Mutating a minibinder against a Burkholderiaceae OmpA-like domain

The target, an OmpA-like domain-containing protein: MLKFILALSLLGSNPVFACIASENFDIYFSRDSSHISNAEIVRIAKWTADQKLNYANHLTKETTLISGHAEESEPRALTLAQSRLQTAYALLEQLGFLRGTIKKSARVYSHGDVDNGRRVEISFLPDCPNKCCDGK

The 94-residue starting binder: MTIDPQVLSAIVDYIMEKIEKQDNPEYLKEYLRHLIRLVSDYRAKSGSDKEKFAEDFEKIKSLAQKLSKRYGNLNVLKVFDTGEDFAPYILLNQ

The predicted pose of the binder on its target:
């Protein structure tokens, strides 16, 4: 009796591979800089290429969320977050990644909020008819 | 922003490797359009430095020939035949 109940509970709590909500990528920056190094450009380009290849059937209504970040300890942190956002946006456009809906934001992190607030966060949401993009 | 030509070449090489492993013709078609647009847009922004990317264009053309042989009479060659002179084929295949 108890063993069957435990097995049923495990089946009911296994949504781990059911759906992918978004594909996420972080662009990292040096302190007080909005410059993207050549090494980062290669890393970003590989990731963007992989998304286009992996989701080619789901690229008609995709959404891209781009968030510029800075740490409050960085001089003029909000302006820096906005500069990082614009630099990343320009690169993604030049790489031919951006299609569909694009949403941009910028924010400043207080101490302890995140491990590394010197970044741009990219969230890519392909147009998946079943929520799960299982029809690659 | 301007991408270093050596960085662009590394990106092209990576993308071409991934394309060669792809077995779905519709994925190949869309992805090849993006590759061509990336290289063509960068050449246009580089002005008269077209020679810096001639090797990359020859790689792309060679890949298109290989893919046409693998998949037969797909519109893949029409996409690749429209580099800066590629636009007529892109319009026909949309």
């Amino acid at each position: 009796m108890l063993k069957f109940i435990l097995a049923l509970s495990l089946l009911g709590s296994n949504p781990v591979f059911a759906c992918i909500a978004s594909e996420n990528f972080d662009i990292y920056f040096s302190r007080d800089s909005s410059h993207i190094s050549n090494a980062e450009i290669v890393r970003i380009a590989k990731w963007t290429a992989d998304q286009k290849l992996n989701y080619a059937n789901h690229l008609t209504k995709e959404t891209t969320l781009i968030s510029g970040h800075a740490e409050e300890s960085e001089p003029r942190a909000l302006t820096l977050a906005q500069s990082r956002l614009q630099t990343a946006y320009a690169l993604l456009e030049q790489l031919g990644f951006l299609r569909g809906t694009i949403k941009k934001s910028a924010r400043v992190y207080s101490h302890g909020d995140v491990d590394n607030g010197r970044r741009v966060e990219i969230s890519f949401l392909p147009d998946c008819p079943n929520k799960c993009c299982d029809g690659k | 922003m301007t991408i270093d030509p050596q960085v662009l070449s590394a990106i092209v090489d990576y993308i071409m490797e991934k394309i060669e492993k792809q077995d779905n013709p519709e994925y190949l078609k869309e992805y090849l359009r993006h590759l061509i647009r990336l290289v063509s847009d960068y050449r246009a922004k580089s002005g008269s430095d077209k020679e810096k990317f001639a090797e990359d264009f020859e790689k792309i053309k060679s890949l298109a020939q290989k893919l046409s042989k693998r998949y037969g009479n797909l519109n893949v060659l029409k996409v690749f035949d429209t580099g800066e002179d590629f636009a007529p084929y892109i319009l026909l295949n949309q």

The site covers the target's helical residues from N38 to N54 and from T87 to L95, plus adjoining loops. The binder meets it with its N-terminal loop and first two helices. All structures and changes in binding here are predicted, not measured. Each candidate is built on and compared with the incumbent, the best design so far. Mutations are always in the binder.

Y31K/L38I changes two residues in helix 2. Y31 lies against target A49 and K52 and hydrogen bonds to the A49 backbone, while L38 grazes target Q94 and L95. The result is a predicted loss. The complex cannot be placed reliably, though lysine is plausibly a poor neighbor for target K52.

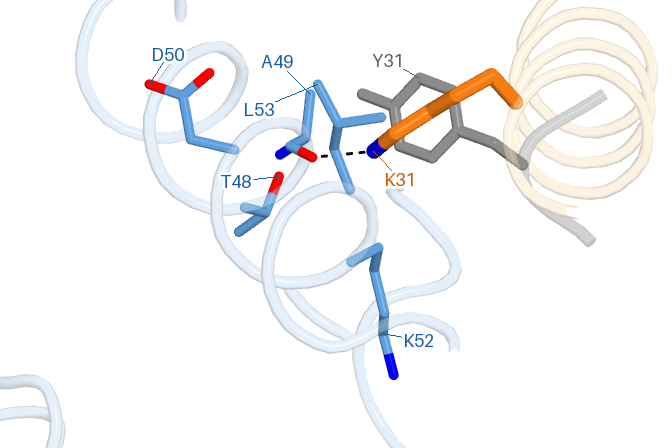
Y31K near target A49 and K52, with the old side chain gray, the new one orange and target residues blue. Here and below, any dashes link polar atoms that lie close in one sampled model; the text counts only contacts that most of the models share.

M1D/Y27L replaces M1, which contacts target I41 and L91 and makes a backbone hydrogen bond to Q94, and Y27, which rests on target A56. It is inferior by the score. D1 only brushes target Q94, and L27 reaches L53 and A56. Either the new charge or the missing ring could be responsible.

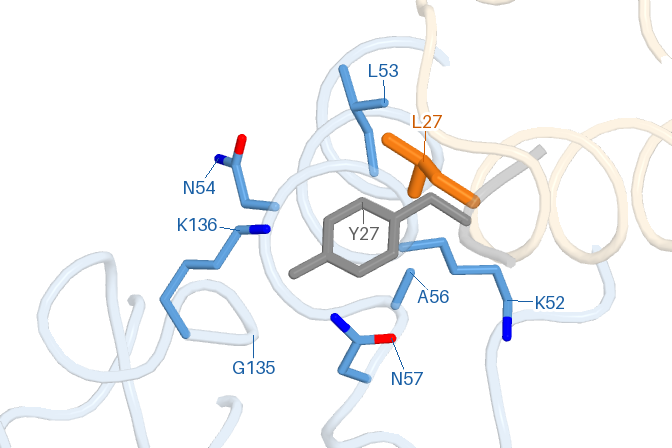
Y27L near target L53, A56 and N57.

M1V/Y14E pairs the same methionine with Y14 in helix 1, which lies along target K46 and hydrogen bonds to D50. This is a poorer predicted binder. V1 keeps the backbone bond and touches target T87 and L91, while E14 forms a salt bridge with K46. That bridge may not repay losing the ring and placing an acid near target D50.

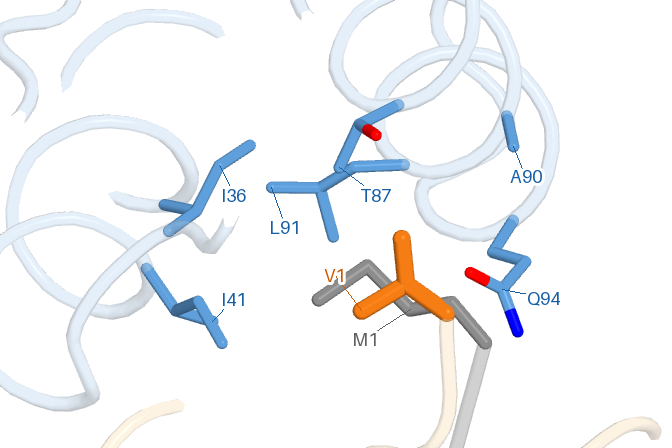
M1V near target T87, L91 and Q94.

I3T/K45N alters I3, which sits on target L91 and Q94, and binder K45, which has no steady contact. It is predicted to impair binding, and no dependable pose emerges. A smaller, polar threonine would likely cover the target leucine less well.

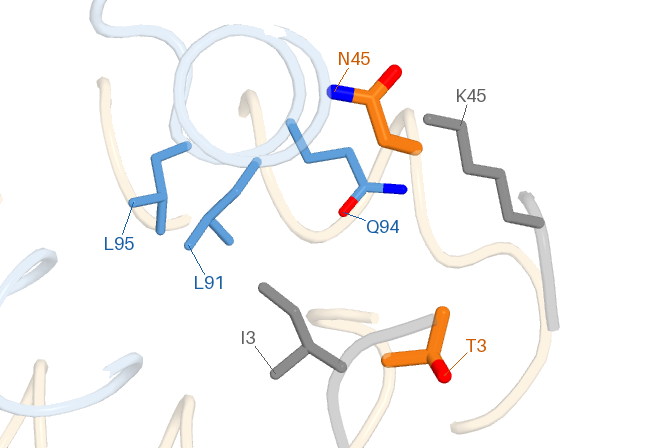
I3T/K45N, with target L91, Q94 and L95.

Y27E/Y31I removes the tyrosines that meet target A56 and target A49 and K52, respectively. The score finds it inferior. Both new residues touch target L53, and the bond to the A49 backbone is gone. A carboxylate against leucine looks unfavorable, but the two effects cannot be separated.

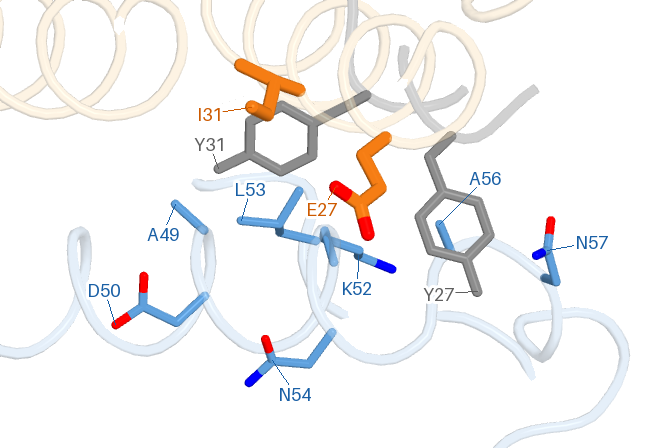
Y27E/Y31I near target A49, L53 and A56.

In V7M/K18L, the old valine nestles against target N38 and I41, and the lysine forms a salt bridge with target D50. A large predicted loss follows, with the binder's position uncertain. Methionine may crowd the valine's spot, and leucine cannot pair with an aspartate.

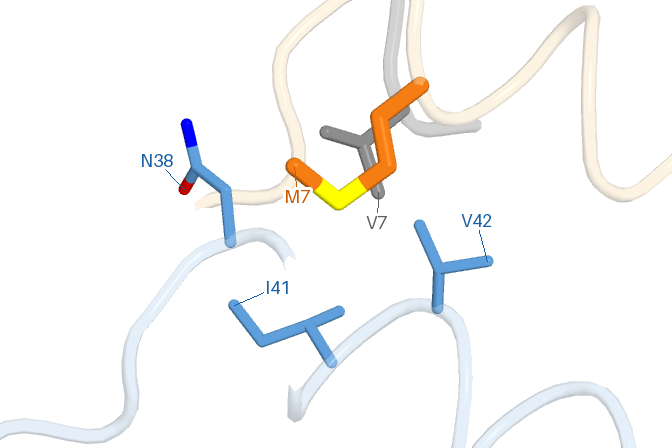
V7M near target N38, I41 and V42.

I11A/Y14T shortens I11, which covers target A45, and Y14, the partner of target K46 and D50. It is a far poorer predicted binder, without a trustworthy pose. Shrinking residues on successive turns probably strips much of the contact surface from helix 1.

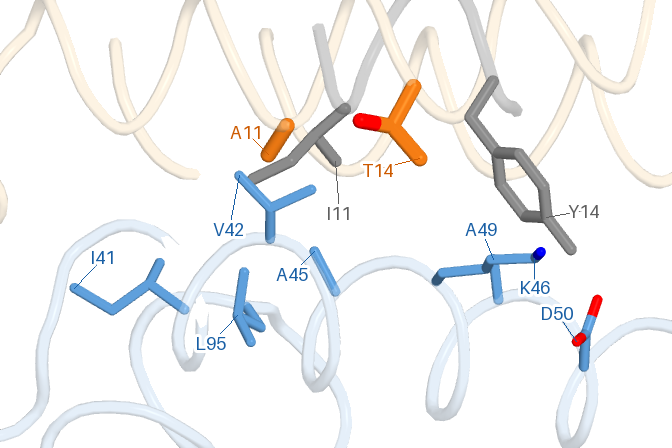
I11A/Y14T near target A45, K46 and D50.

Y14Q/K18Q swaps out both of the binder's polar partners for target D50. Binding is predicted to suffer, and the docking is again unresolved. Glutamine can hydrogen bond, but offers neither a ring nor a charge, which may explain the result.

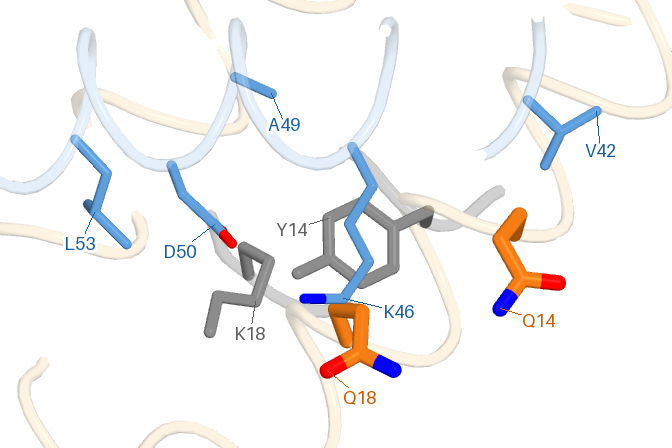
Y14Q/K18Q near target K46, D50 and L53.

M1N/I60V gives up the hold of M1 on target I41, L91 and Q94, and trims I60 in helix 3, which has no steady contact. It brings a predicted gain and becomes the incumbent. N1 only skims target Q94, V60 stays off the interface, and binder I3 loses its Q94 contact. The contacts do not explain the gain, but methionine at position 1 is evidently dispensable.

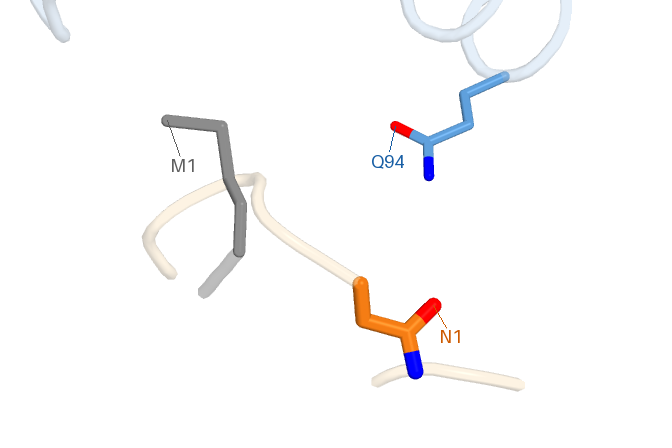
M1N beside target Q94, with the old binder overlaid on the new pose.

Y14T/E30Q changes Y14, now against target K46, A49 and D50 and still hydrogen bonded to D50, and E30, which forms a salt bridge with target R99. It is far inferior by the score, and the model settles on no reliable arrangement. Both candidates with Y14T fare badly, suggesting threonine is too short here, though neither tests it alone.

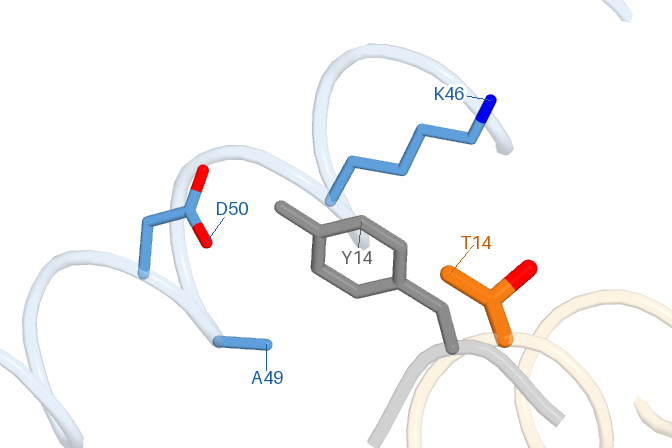
Y14T near target K46, A49 and D50.

T2L/Y31I replaces T2, which has no steady contact, and Y31, which leans on target A49 and K52. The predicted gain is large, and this candidate takes over as incumbent, retaining M1N/I60V. L2 settles onto target A90 and L91 and makes a backbone hydrogen bond to Q94, while I31 contacts A49 and L53. Binder I3 also reaches target L95, Y27 reaches L53, and H34 reaches A49. Better coverage of both hydrophobic patches is the likely reason. Y31I lost earlier alongside Y27E, so its own contribution remains unknown.

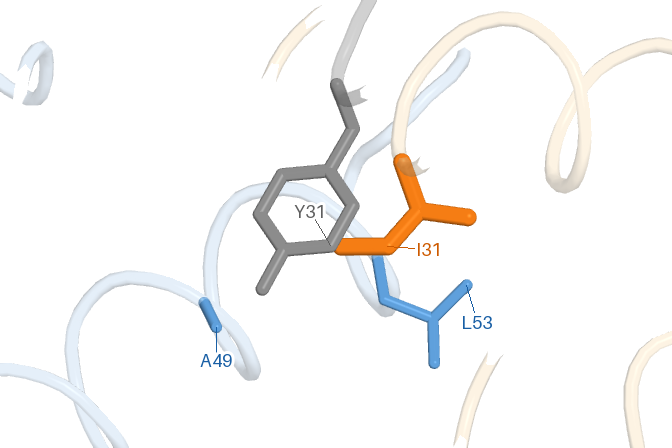
Y31I near target A49 and L53, with the old binder overlaid on the new pose.

K21G/N24H affects the end of helix 1 and the following loop, where neither residue steadily touches the target. It is predicted to impair binding greatly. The new residues make no steady contact either, but binder Q22 loses target L53, and H34 trades A49 and K52 for a hydrogen bond to the L95 backbone. The effect seems indirect, perhaps a disturbed turn between the helices.

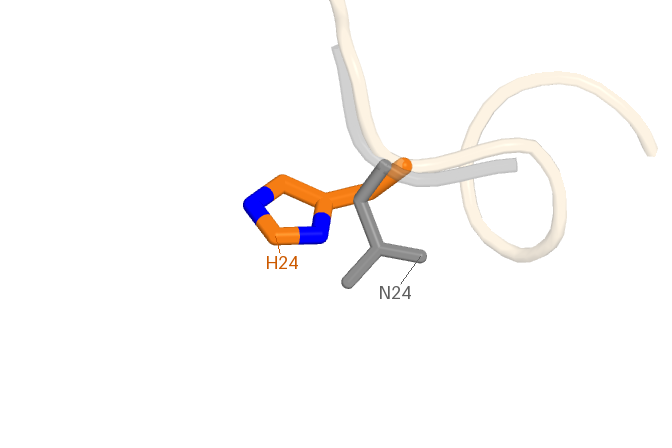
N24H, with no target residue close enough to draw.

V7P/H34N changes V7, against target N38 and I41, and H34 in helix 2, against target A49 and K52. This makes a much poorer predicted binder. The pose shifts: P7 keeps the valine's contacts, but N34 only grazes target Q94, L95 and G96. Binder D4 loses its hydrogen bond to target N38, and I31 leaves A49. Proline may distort helix 1, while asparagine may fail to seat helix 2.

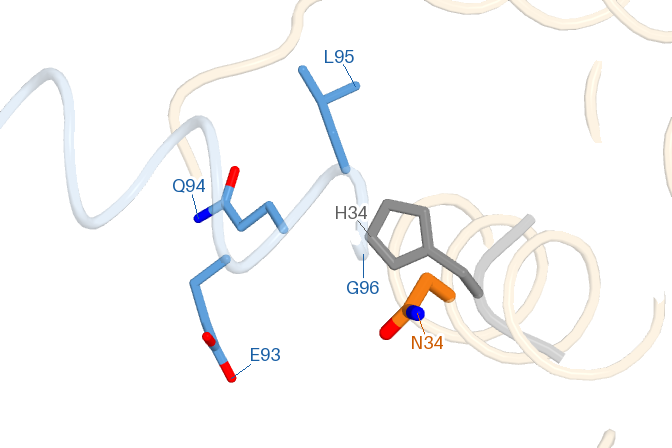
H34N near target Q94, L95 and G96, with the old binder overlaid on the new pose.

I15A/Y27F trims I15, which touches target A49, and takes the hydroxyl off Y27, which spans target L53, A56 and N57. The outcome is a large predicted loss. A15 makes no steady contact, F27 no longer reaches N57, and binder H34 leaves target A49. Binder K18 regains its salt bridge with target D50, but that apparently cannot offset the thinner packing.

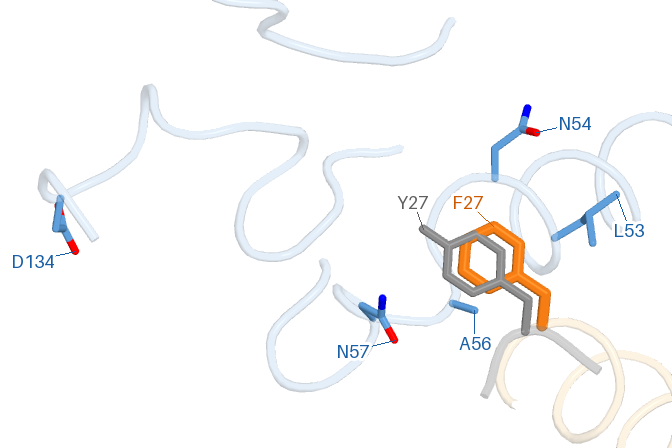
Y27F near target L53, A56 and N57.

V7P/N24H combines proline at the valine facing target N38 and I41 with histidine at the noncontacting loop position. By the score it is far inferior. P7 keeps both contacts and H24 gains none, yet binder I15 and H34 lose target A49, and E30 loses A56. Altered helix or loop geometry may be loosening contacts some distance away.

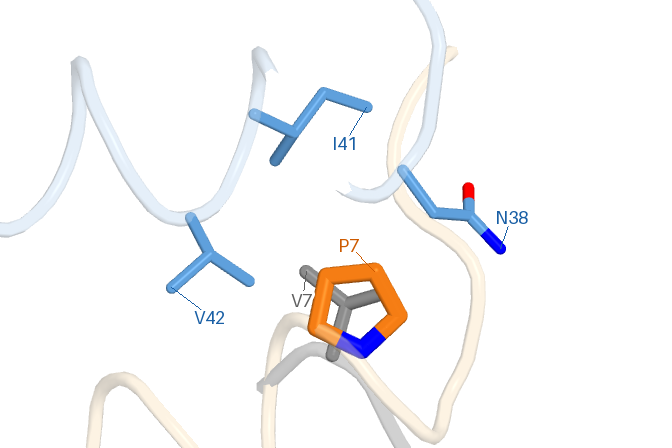
V7P near target N38, I41 and V42.

Q22A/H34N removes the loop glutamine lying on target L53 and the histidine on target A49 and K52. It yields a predicted loss. A22 hardly reaches L53, N34 moves to target G96, and binder I31 again leaves A49, although binder N24 gains a hydrogen bond to target N57. The pose shifts in both H34N candidates, suggesting that histidine helps position helix 2.

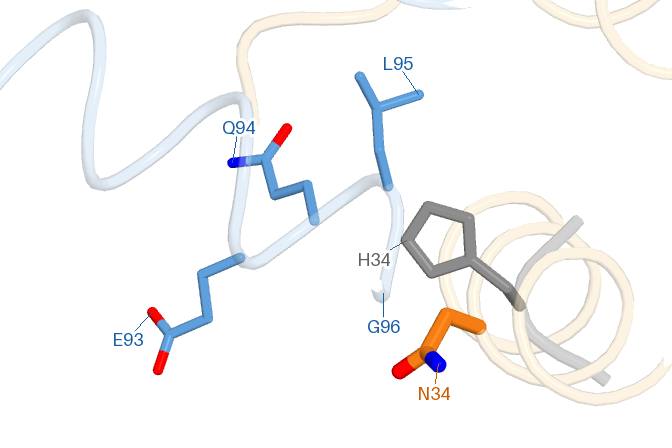
H34N near target L95 and G96, with the old binder overlaid on the new pose.

I3L/L38F changes I3, against target L91, Q94 and L95, and L38, against target L95. Predicted binding falls sharply. F38 still touches L95, but L3 only brushes target I41, L91 and Q94, and binder L2 loses its backbone bond to Q94. Both replacements are hydrophobic, so shape is the likely problem.

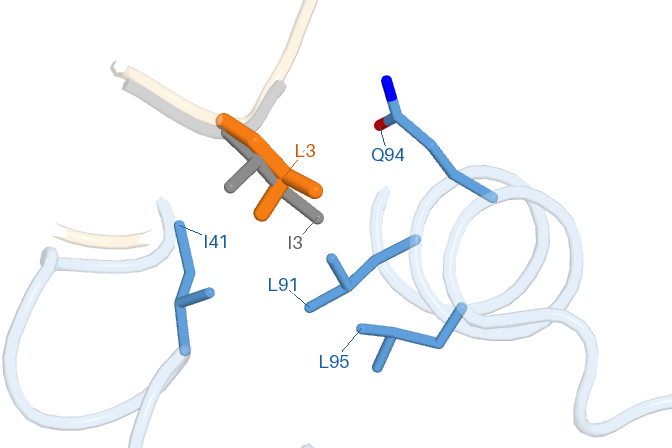
I3L near target I41, L91, Q94 and L95.

The best design overall is M1N/T2L/Y31I/I60V, a far better predicted binder than the start, with a confidently modelled interface: NLIDPQVLSAIVDYIMEKIEKQDNPEYLKEILRHLIRLVSDYRAKSGSDKEKFAEDFEKVKSLAQKLSKRYGNLNVLKVFDTGEDFAPYILLNQ

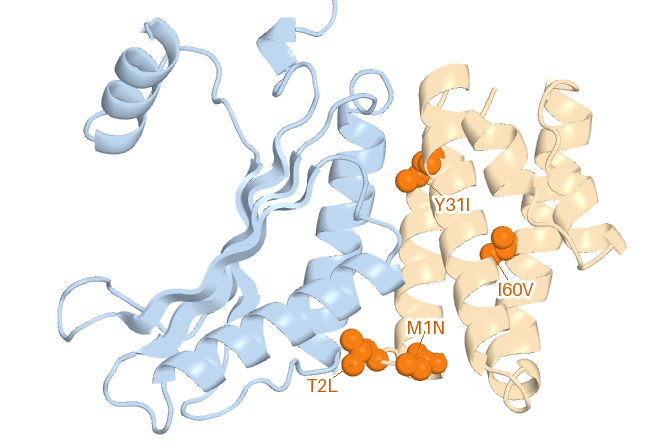
The final complex, target pale blue and binder pale orange, with mutated side chains as orange spheres.

Since every candidate carries two mutations, preferences at single positions are inferences. The predictions favor closely fitting aliphatic side chains over the target's A90, L91 and L95, supplied by binder L2, I3 and L38, with a backbone hydrogen bond from L2 to target Q94. Along helix 1 they favor V7 at target N38 and I41, I11 over A45, I15 over A49, and a tyrosine at 14 that lies along K46 while hydrogen bonding to D50. Around target A49, L53 and A56, they favor hydrophobic and ring surfaces from binder Y27, I31 and H34, supported by K18 and Q22.

They disfavor shrinking these side chains, putting charges at binder 27 or 31, proline at 7, and disturbing the turn around 21 to 24, even though it is partly off the interface. An added salt bridge does not rescue any candidate here, so keeping both hydrophobic patches covered appears to matter more.